# Side-chain requirements of a minibinder against a DcrB-related protein

The site on the DcrB-related protein of Enterobacteriaceae posed a mixed chemical problem. Its strands, helix and loops presented nonpolar side chains among polar and charged ones, so a binder had to cover the former without leaving the latter cut off from both water and bonding partners.

Target sequence: MNAIYRMNEGHLVLTGEDWLDCTMQVVRNTRTHTSLVITRAFIPEGRTFDDELAFQWAQVSAQIDNFKQTPPVVLTLPLLPDCPARETAATYLREPHFCCQRQLAVLLPERRLLMLTCTVLNAFSEEDERFWQQVKNTLDRD

Starting minibinder, 85 residues: MTYKQQVVLEVLRRLYLIGNKIVQGEMTFDEAIDEIKKIIRELEKDAERFKDVIKDLRILVSLVKKEKDASVVFFLVNFMSFHLN

A model of the two together, with the target as the first chain:
């Protein structure tokens, strides 16, 4: 009945089965200042993976200056080949900068939505592109 | 991290918790709107620094009222990560 809950700093025991993990991760490269945000959510009943992503992006597309996005691109993650995955790229104006975001959405069992959002200012550098590709190449469960 | 980035990070974590509470049935959409407005009022004490964050939170309030769907909260948390740069 007890589960070990693991954190970066160690672990503890959670008793019972009624605990919901509501953590999100934020990491920043201290040299480049590139950020990566990782969140977890559930896709509502009655909505498909692609419909959920379209719904989410539609919420800002009309309200943000110079907003542009790619259609979500289907990809296969090398270490998670059985998990449907989509990548969306978006840019928008936040003077004096353009904001550039890449979002990787991964569908996990039980309608769970894992989202990784990488954000840079103005443009992805070659280093940012290599980082983002490495994230996609190494994302794994366990 | 800068002072602004630290505050934004905390705002994003509060929004993420709000989204989860809605999904779990622990918070209504009206209660969520009230909580987001509370965050806006806190940021308005330093409005020049946080004006773009406040603008995005007002968009979020409008979207929660319109859509009544927790997914808009989760999306905005990811979308607003720009403010951490």
């Amino acid at each position: 009945m007890n589960a070990i809950y693991r954190m970066n700093e160690g672990h503890l025991v959670l008793t019972g089965e009624d605990w919901l993990d509501c953590t999100m991760q934020v990491v920043r490269n201290t040299r480049t200042h590139t950020s990566l945000v990782i969140t977890r959510a559930f896709i509502p009943e009655g909505r498909t993976f692609d419909d959920e992503l379209a719904f989410q992006w539609a919420q800002v597309s009309a309200q943000i200056d110079n907003f542009k996005q790619t259609p979500p691109v289907v990809l296969t993650l090398p270490l998670l080949p059985d998990c449907p995955a989509r990548e969306t790229a978006a840019t928008y104006l936040r003077e004096p900068h353009f904001c550039c975001q890449r979002q990787l959405a991964v569908l996990l069992p039980e309608r769970r939505l894992l989202m990784l959002t990488c954000t840079v200012l103005n443009a992805f550098s070659e280093e940012d592109e290599r980082f983002w590709q490495q994230v996609k190449n190494t994302l794994d469960r366990d | 991290m800068t002072y602004k980035q630290q505050v934004v990070l905390e705002v994003l974590r509060r929004l993420y918790l709000i989204g989860n509470k809605i999904v779990q049935g622990e918070m209504t959409f009206d209660e969520a709107i009230d909580e987001i407005k509370k965050i806006i009022r806190e940021l308005e004490k330093d409005a020049e620094r946080f004006k773009d964050v406040i603008k995005d939170l007002r968009i979020l309030v409008s979207l929660v009222k319109k859509e009544k769907d927790a997914s808009v909260v989760f999306f905005l948390v990811n979308f607003m990560s720009f403010h951490l740069n």

All structures and binding effects were model predictions, and experiments might show otherwise. Each step was compared with the parent sequence, the best design up to that point. Residues belong to the binder unless assigned to the target.

## Helix 3 and helix 1

Step 1 introduced L63R in helix 3, where leucine had rested against target Q59. With this mutation, the binder was predicted to grip more tightly than the parent sequence, and R63 was retained. The arginine hydrogen-bonded to target Q59, and L76 gained contact with target V60. A polar partner probably suited the glutamine amide better than a hydrocarbon did.

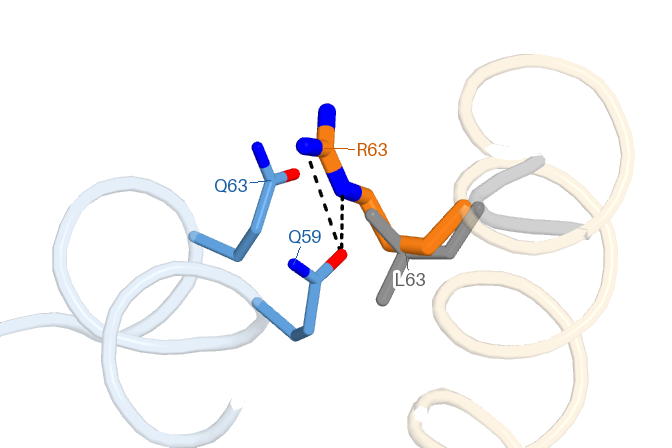
L63R beside target Q59 and Q63, with the old side chain gray, the new one orange and target residues blue. Throughout, dashed lines are the polar contacts of just the one model drawn; the text follows the consensus of the predictions, so the two can differ.

Step 2 combined L12P/Y16W in helix 1. L12 had grazed target M24, while Y16 had lain against target C22, T23, M24 and T39 and hydrogen-bonded to the backbone of target R40. The model expected binding to fall sharply, and the pair was rejected. The variant could not be placed reliably on the target. Proline may have disrupted the helix, or tryptophan may have fitted poorly.

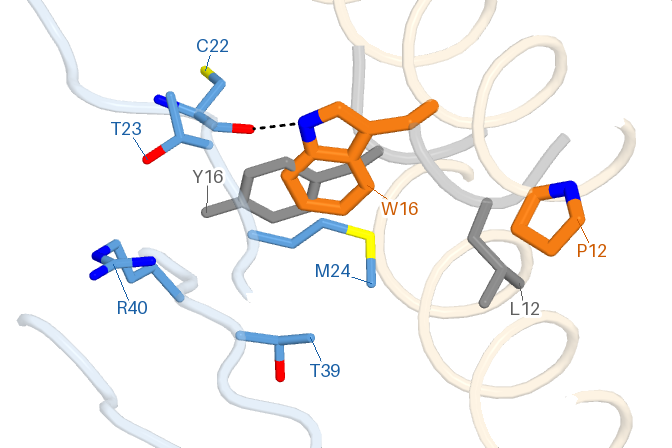
L12P/Y16W with target C22, T23, M24, T39 and R40.

## The binding face of helix 4

Step 3 made F75Y, at a ring that had contacted Q56, W57 and V60 of the target helix. Computationally, the variant bound far less favorably than the parent sequence and was discarded. Tyrosine met target Q59 and V60 instead, and N78 lost its hydrogen bond to target T117. The added hydroxyl was probably hard to accommodate there.

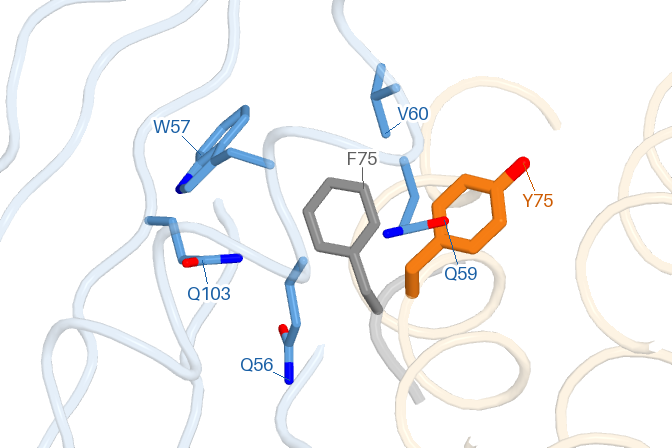
F75Y among target Q56, W57, Q59 and V60.

Step 4, F82G, removed a ring that had touched target Y92, R94, C99 and T119. This variant probably bound better, according to the model, and became the parent sequence. Glycine made little contact, but D52 now met target R94 and H83 hydrogen-bonded to it, although N78 and S81 each lost a hydrogen bond. Removing the ring may have opened target R94 to these polar partners.

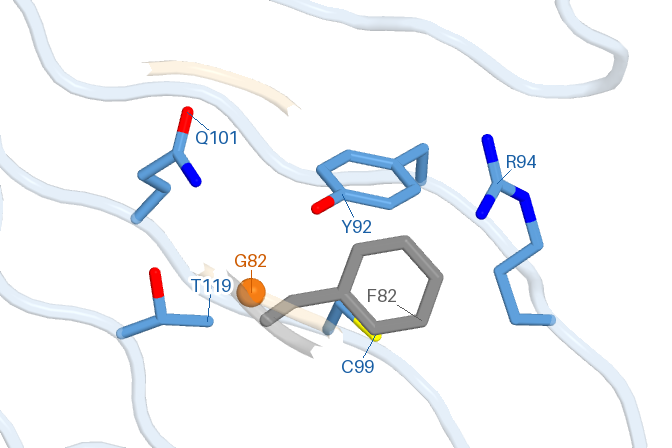
F82G with target Y92, R94, C99, Q101 and T119.

Step 5 introduced S81M, where serine had sat against V37 on a target strand. The predicted grip became much looser, and serine stayed. Methionine reached target M24 as well as V37, and N78 gained contacts, so the contacts alone did not explain the loss. The longer side chain may have crowded the space between helix and sheet.

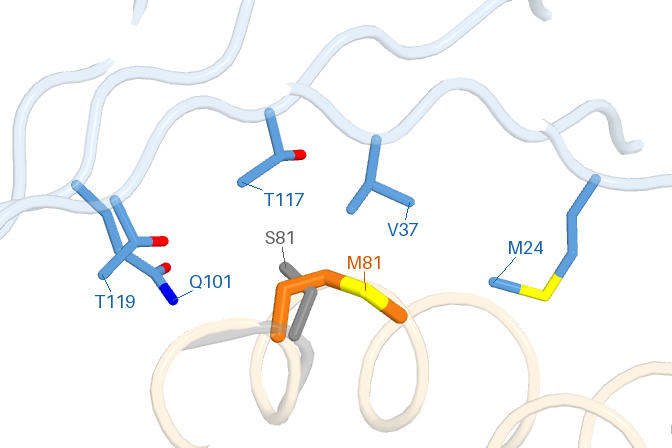
S81M near target M24, V37, T117 and T119.

Step 6 paired F75Y/V77Q. F75 had lain against target Q56, W57, Q59 and V60, and V77 had brushed target M24 and T39. Binding was expected to drop steeply, and neither mutation was kept. No dependable bound arrangement emerged. The result agreed with that for F75Y alone, leaving the effect of glutamine unknown.

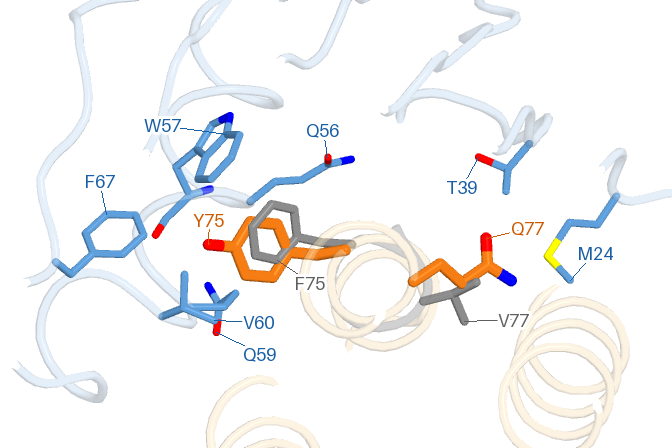
F75Y/V77Q laid onto the earlier design's pose, with target M24, T39, Q56, W57 and V60.

Step 7 combined F75M/L76F, changing the same phenylalanine and a leucine that had touched target V60. In the calculation, this binder compared favorably with the parent sequence, and both mutations were carried forward. M75 contacted target Q56, W57 and V60, while F76 covered target Q59 and V60. K55 gained a salt bridge to target D65, and D56 lost one to target R94. A flexible chain beside a ring may have fitted the target helix more closely, but neither mutation could be credited alone.

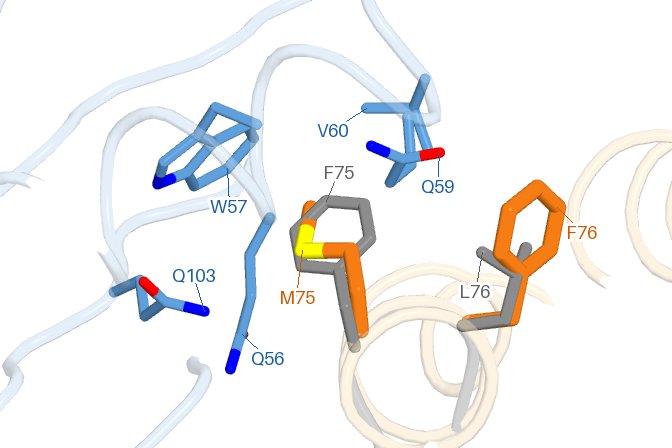
F75M/L76F against target Q56, W57, Q59 and V60.

## Basic residues of helices 2 and 1

Step 8 made K37R in helix 2, at a lysine with no persistent target contact. The variant was predicted to bind about equally, and lysine remained. Arginine also stayed clear of the target and preserved the charge, which probably explained the result.

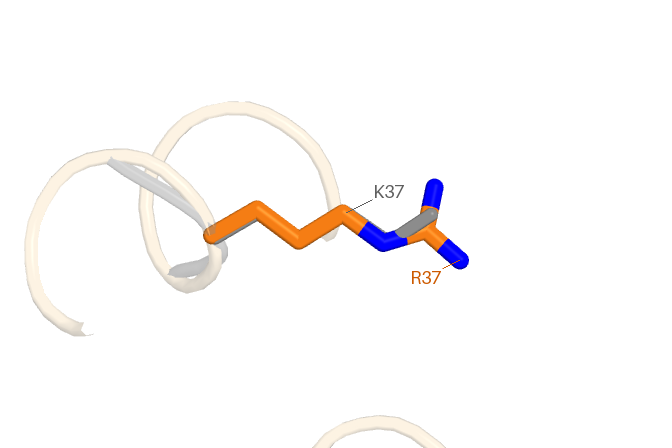
K37R, with no target residue near enough to draw.

Step 9 introduced R13K in helix 1, where arginine had leaned on target M24. The modelled grip was about as tight as before, and the parent sequence stood. Lysine only skimmed that methionine, suggesting that close contact here contributed little.

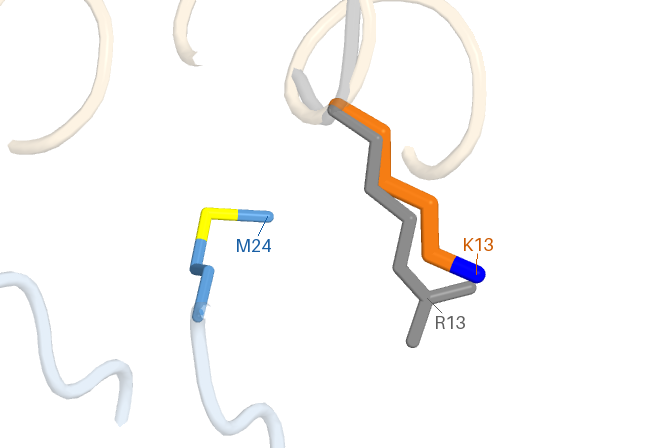
R13K beside target M24.

## Along the target helix and sheet

Step 10 combined I59L/F79T. I59 had touched target Q63, and F79 had nestled against target V60, I64 and Y92, with a backbone hydrogen bond to target Q101. The model expected a large fall in binding, and the pair was dropped. L59 kept its contact, whereas T79 lost target I64 despite an added backbone hydrogen bond to target Y92. Loss of the ring's nonpolar surface was the likelier cause, though it was not tested separately.

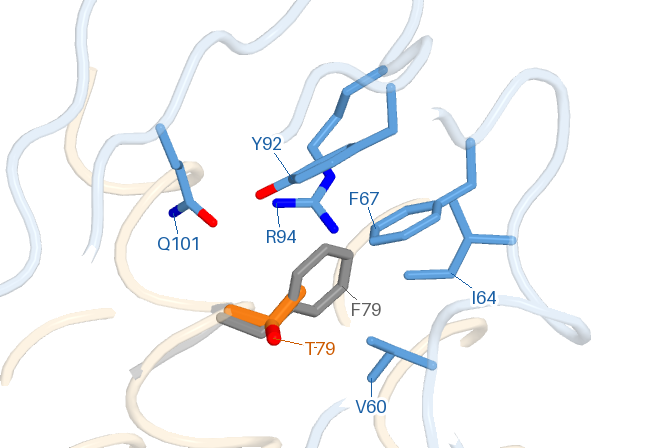
F79T with target V60, I64, F67, Y92 and Q101.

Step 11 made S71Q in helix 4. Serine had hydrogen-bonded to target R47 and E52 and touched target F55. Computed binding compared unfavorably with the parent sequence, so serine was kept. Glutamine contacted target P44, E52 and F55, but its hydrogen bonds went to target Q56 and the backbone of target F42. These apparently did not replace the bonds to the charged pair.

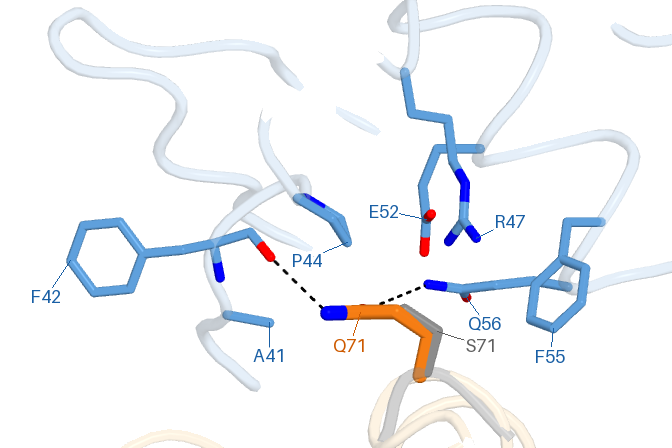
S71Q among target F42, P44, R47, E52, F55 and Q56.

Step 12, V77A, shortened a valine that had lightly touched target M24 and T39. By prediction, the variant probably bound worse, and it was set aside. Alanine made no lasting contact, and Y16 lost its contact with target M24. Valine may therefore have supported the neighboring packing.

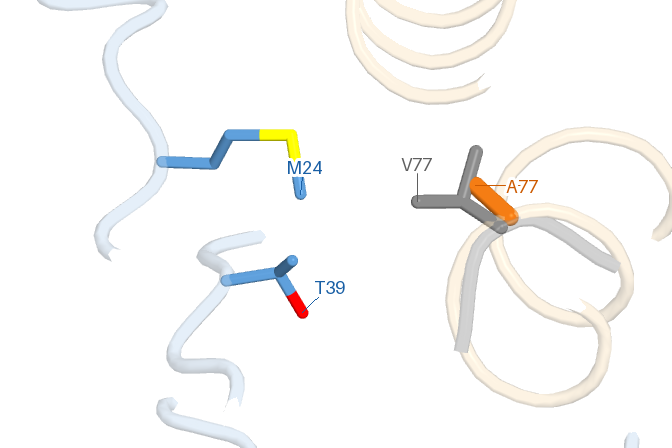
V77A near target M24 and T39.

## The chain ends and flanking contacts

Step 13 paired F76Q/N85T. F76 had covered target Q59 and V60. The terminal N85 had hydrogen-bonded to target S35 and the backbone of target H33 and T119, and also touched target L121. Once both were changed, the predicted grip loosened, and neither mutation was retained. Q76 had no stable contact, T85 lost the bond to target H33, and the K55 salt bridge disappeared. Either mutation could have been responsible.

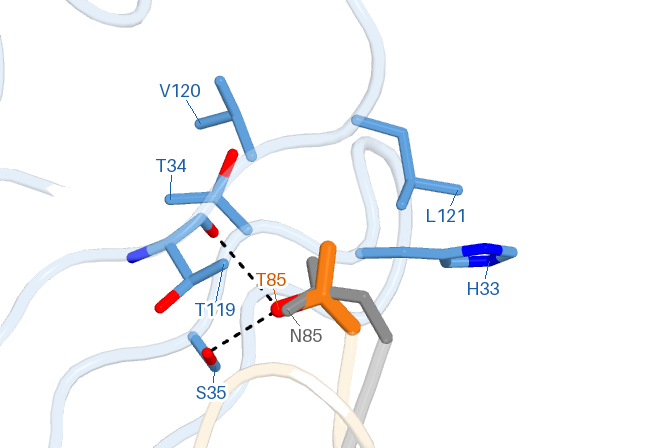
N85T with target H33, S35, T119, V120 and L121.

Step 14 introduced M1D, where methionine had only grazed target R28. The model expected binding to hold, and methionine stayed. Aspartate formed no steady salt bridge with that arginine, perhaps because the chain end was mobile.

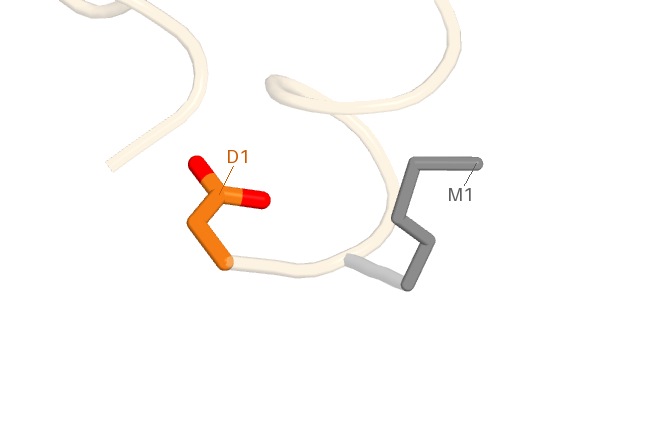
M1D with the old binder laid onto the new pose and no target residue close enough to draw.

Step 15 combined D69L/S81F. The loop residue D69 had formed a salt bridge with target R47 and touched target F55, while S81 had met target V37. Computationally, the variant bound far less favorably and was rejected. L69 still touched target F55, but both the salt bridge and the S71 hydrogen bond to target R47 were lost. F81 spread over target M24, V26 and V37. Lost charge pairing and crowding, as suspected for S81M, may both have contributed.

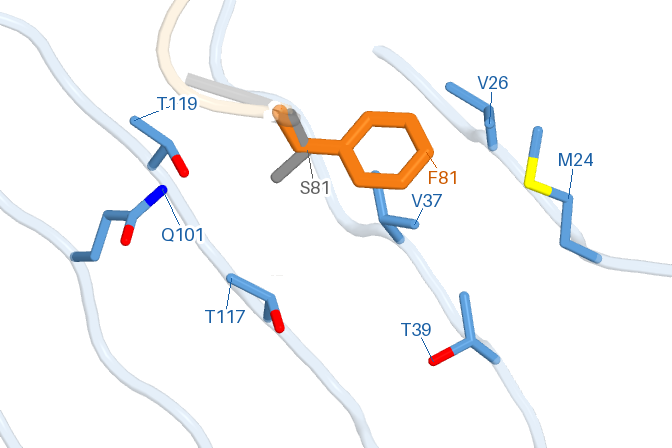
S81F against target M24, V26 and V37.

Step 16 made R13Q, at the arginine resting on target M24. The variant probably bound about equally in the model, and arginine was kept. Glutamine preserved the contact, suggesting that positive charge was unnecessary here.

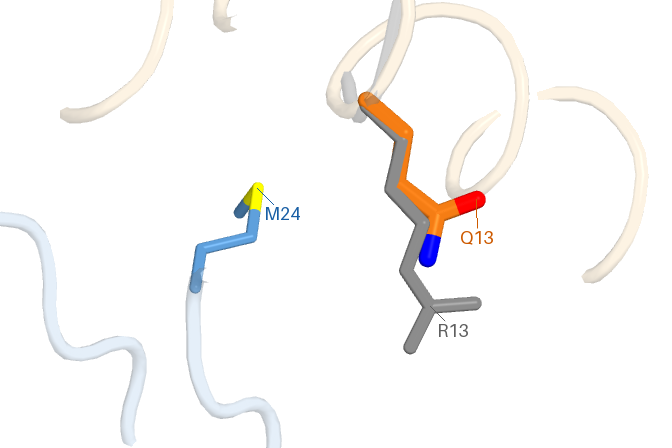
R13Q beside target M24.

Step 17 introduced G82S, where the glycine backbone had hydrogen-bonded to target R94. The binder was predicted to grip about as tightly as the parent sequence, which remained unchanged. Serine hydrogen-bonded to target Y92 and R94 and touched target C99. Given the result for F82G, small size seemed to matter more than these added bonds.

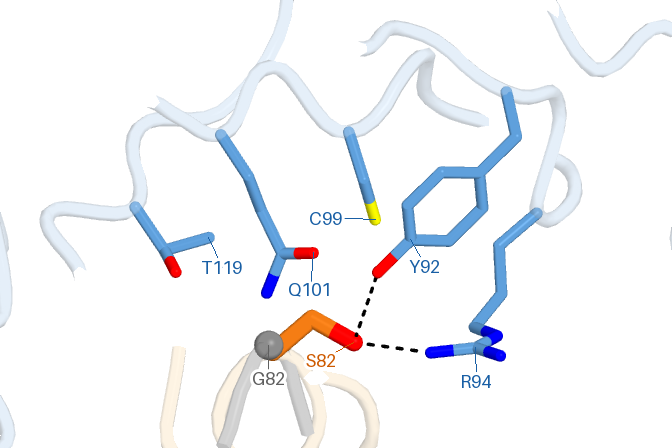
G82S with target Y92, R94 and C99.

## The interface as a whole

The best design arose at step 7 and carried L63R/F75M/L76F/F82G. It was predicted to bind far better than the starting sequence, with a confidently modelled interface.

Final sequence: MTYKQQVVLEVLRRLYLIGNKIVQGEMTFDEAIDEIKKIIRELEKDAERFKDVIKDLRILVSRVKKEKDASVVFMFVNFMSGHLN

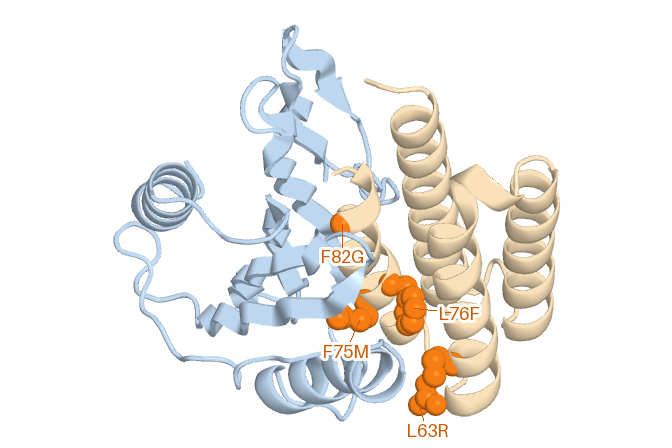
The whole final complex, with the target pale blue, the binder pale orange and side chains that differ from the start as orange spheres.

The predictions favored an interface centered on helix 4, with Y16 of helix 1 alongside. Nonpolar side chains were preferred around target V60, with M75, F76 and F79 the best combination tried and V77 in apparent support. Small residues suited the positions facing the target strands: serine at 81, and glycine or serine at 82. At the polar margins, the favored design placed R63 against target Q59, D69 and S71 against target R47, and N85 against the target backbone. Positions 1, 13 and 37 tolerated the mutations tried.

The predictions argued against tyrosine at 75, bulk at 81 or 82, glutamine at 71 and alanine at 77, even where a larger residue added contacts. L12P/Y16W, I59L/F79T and F76Q/N85T were disfavored as pairs, without showing which member was responsible.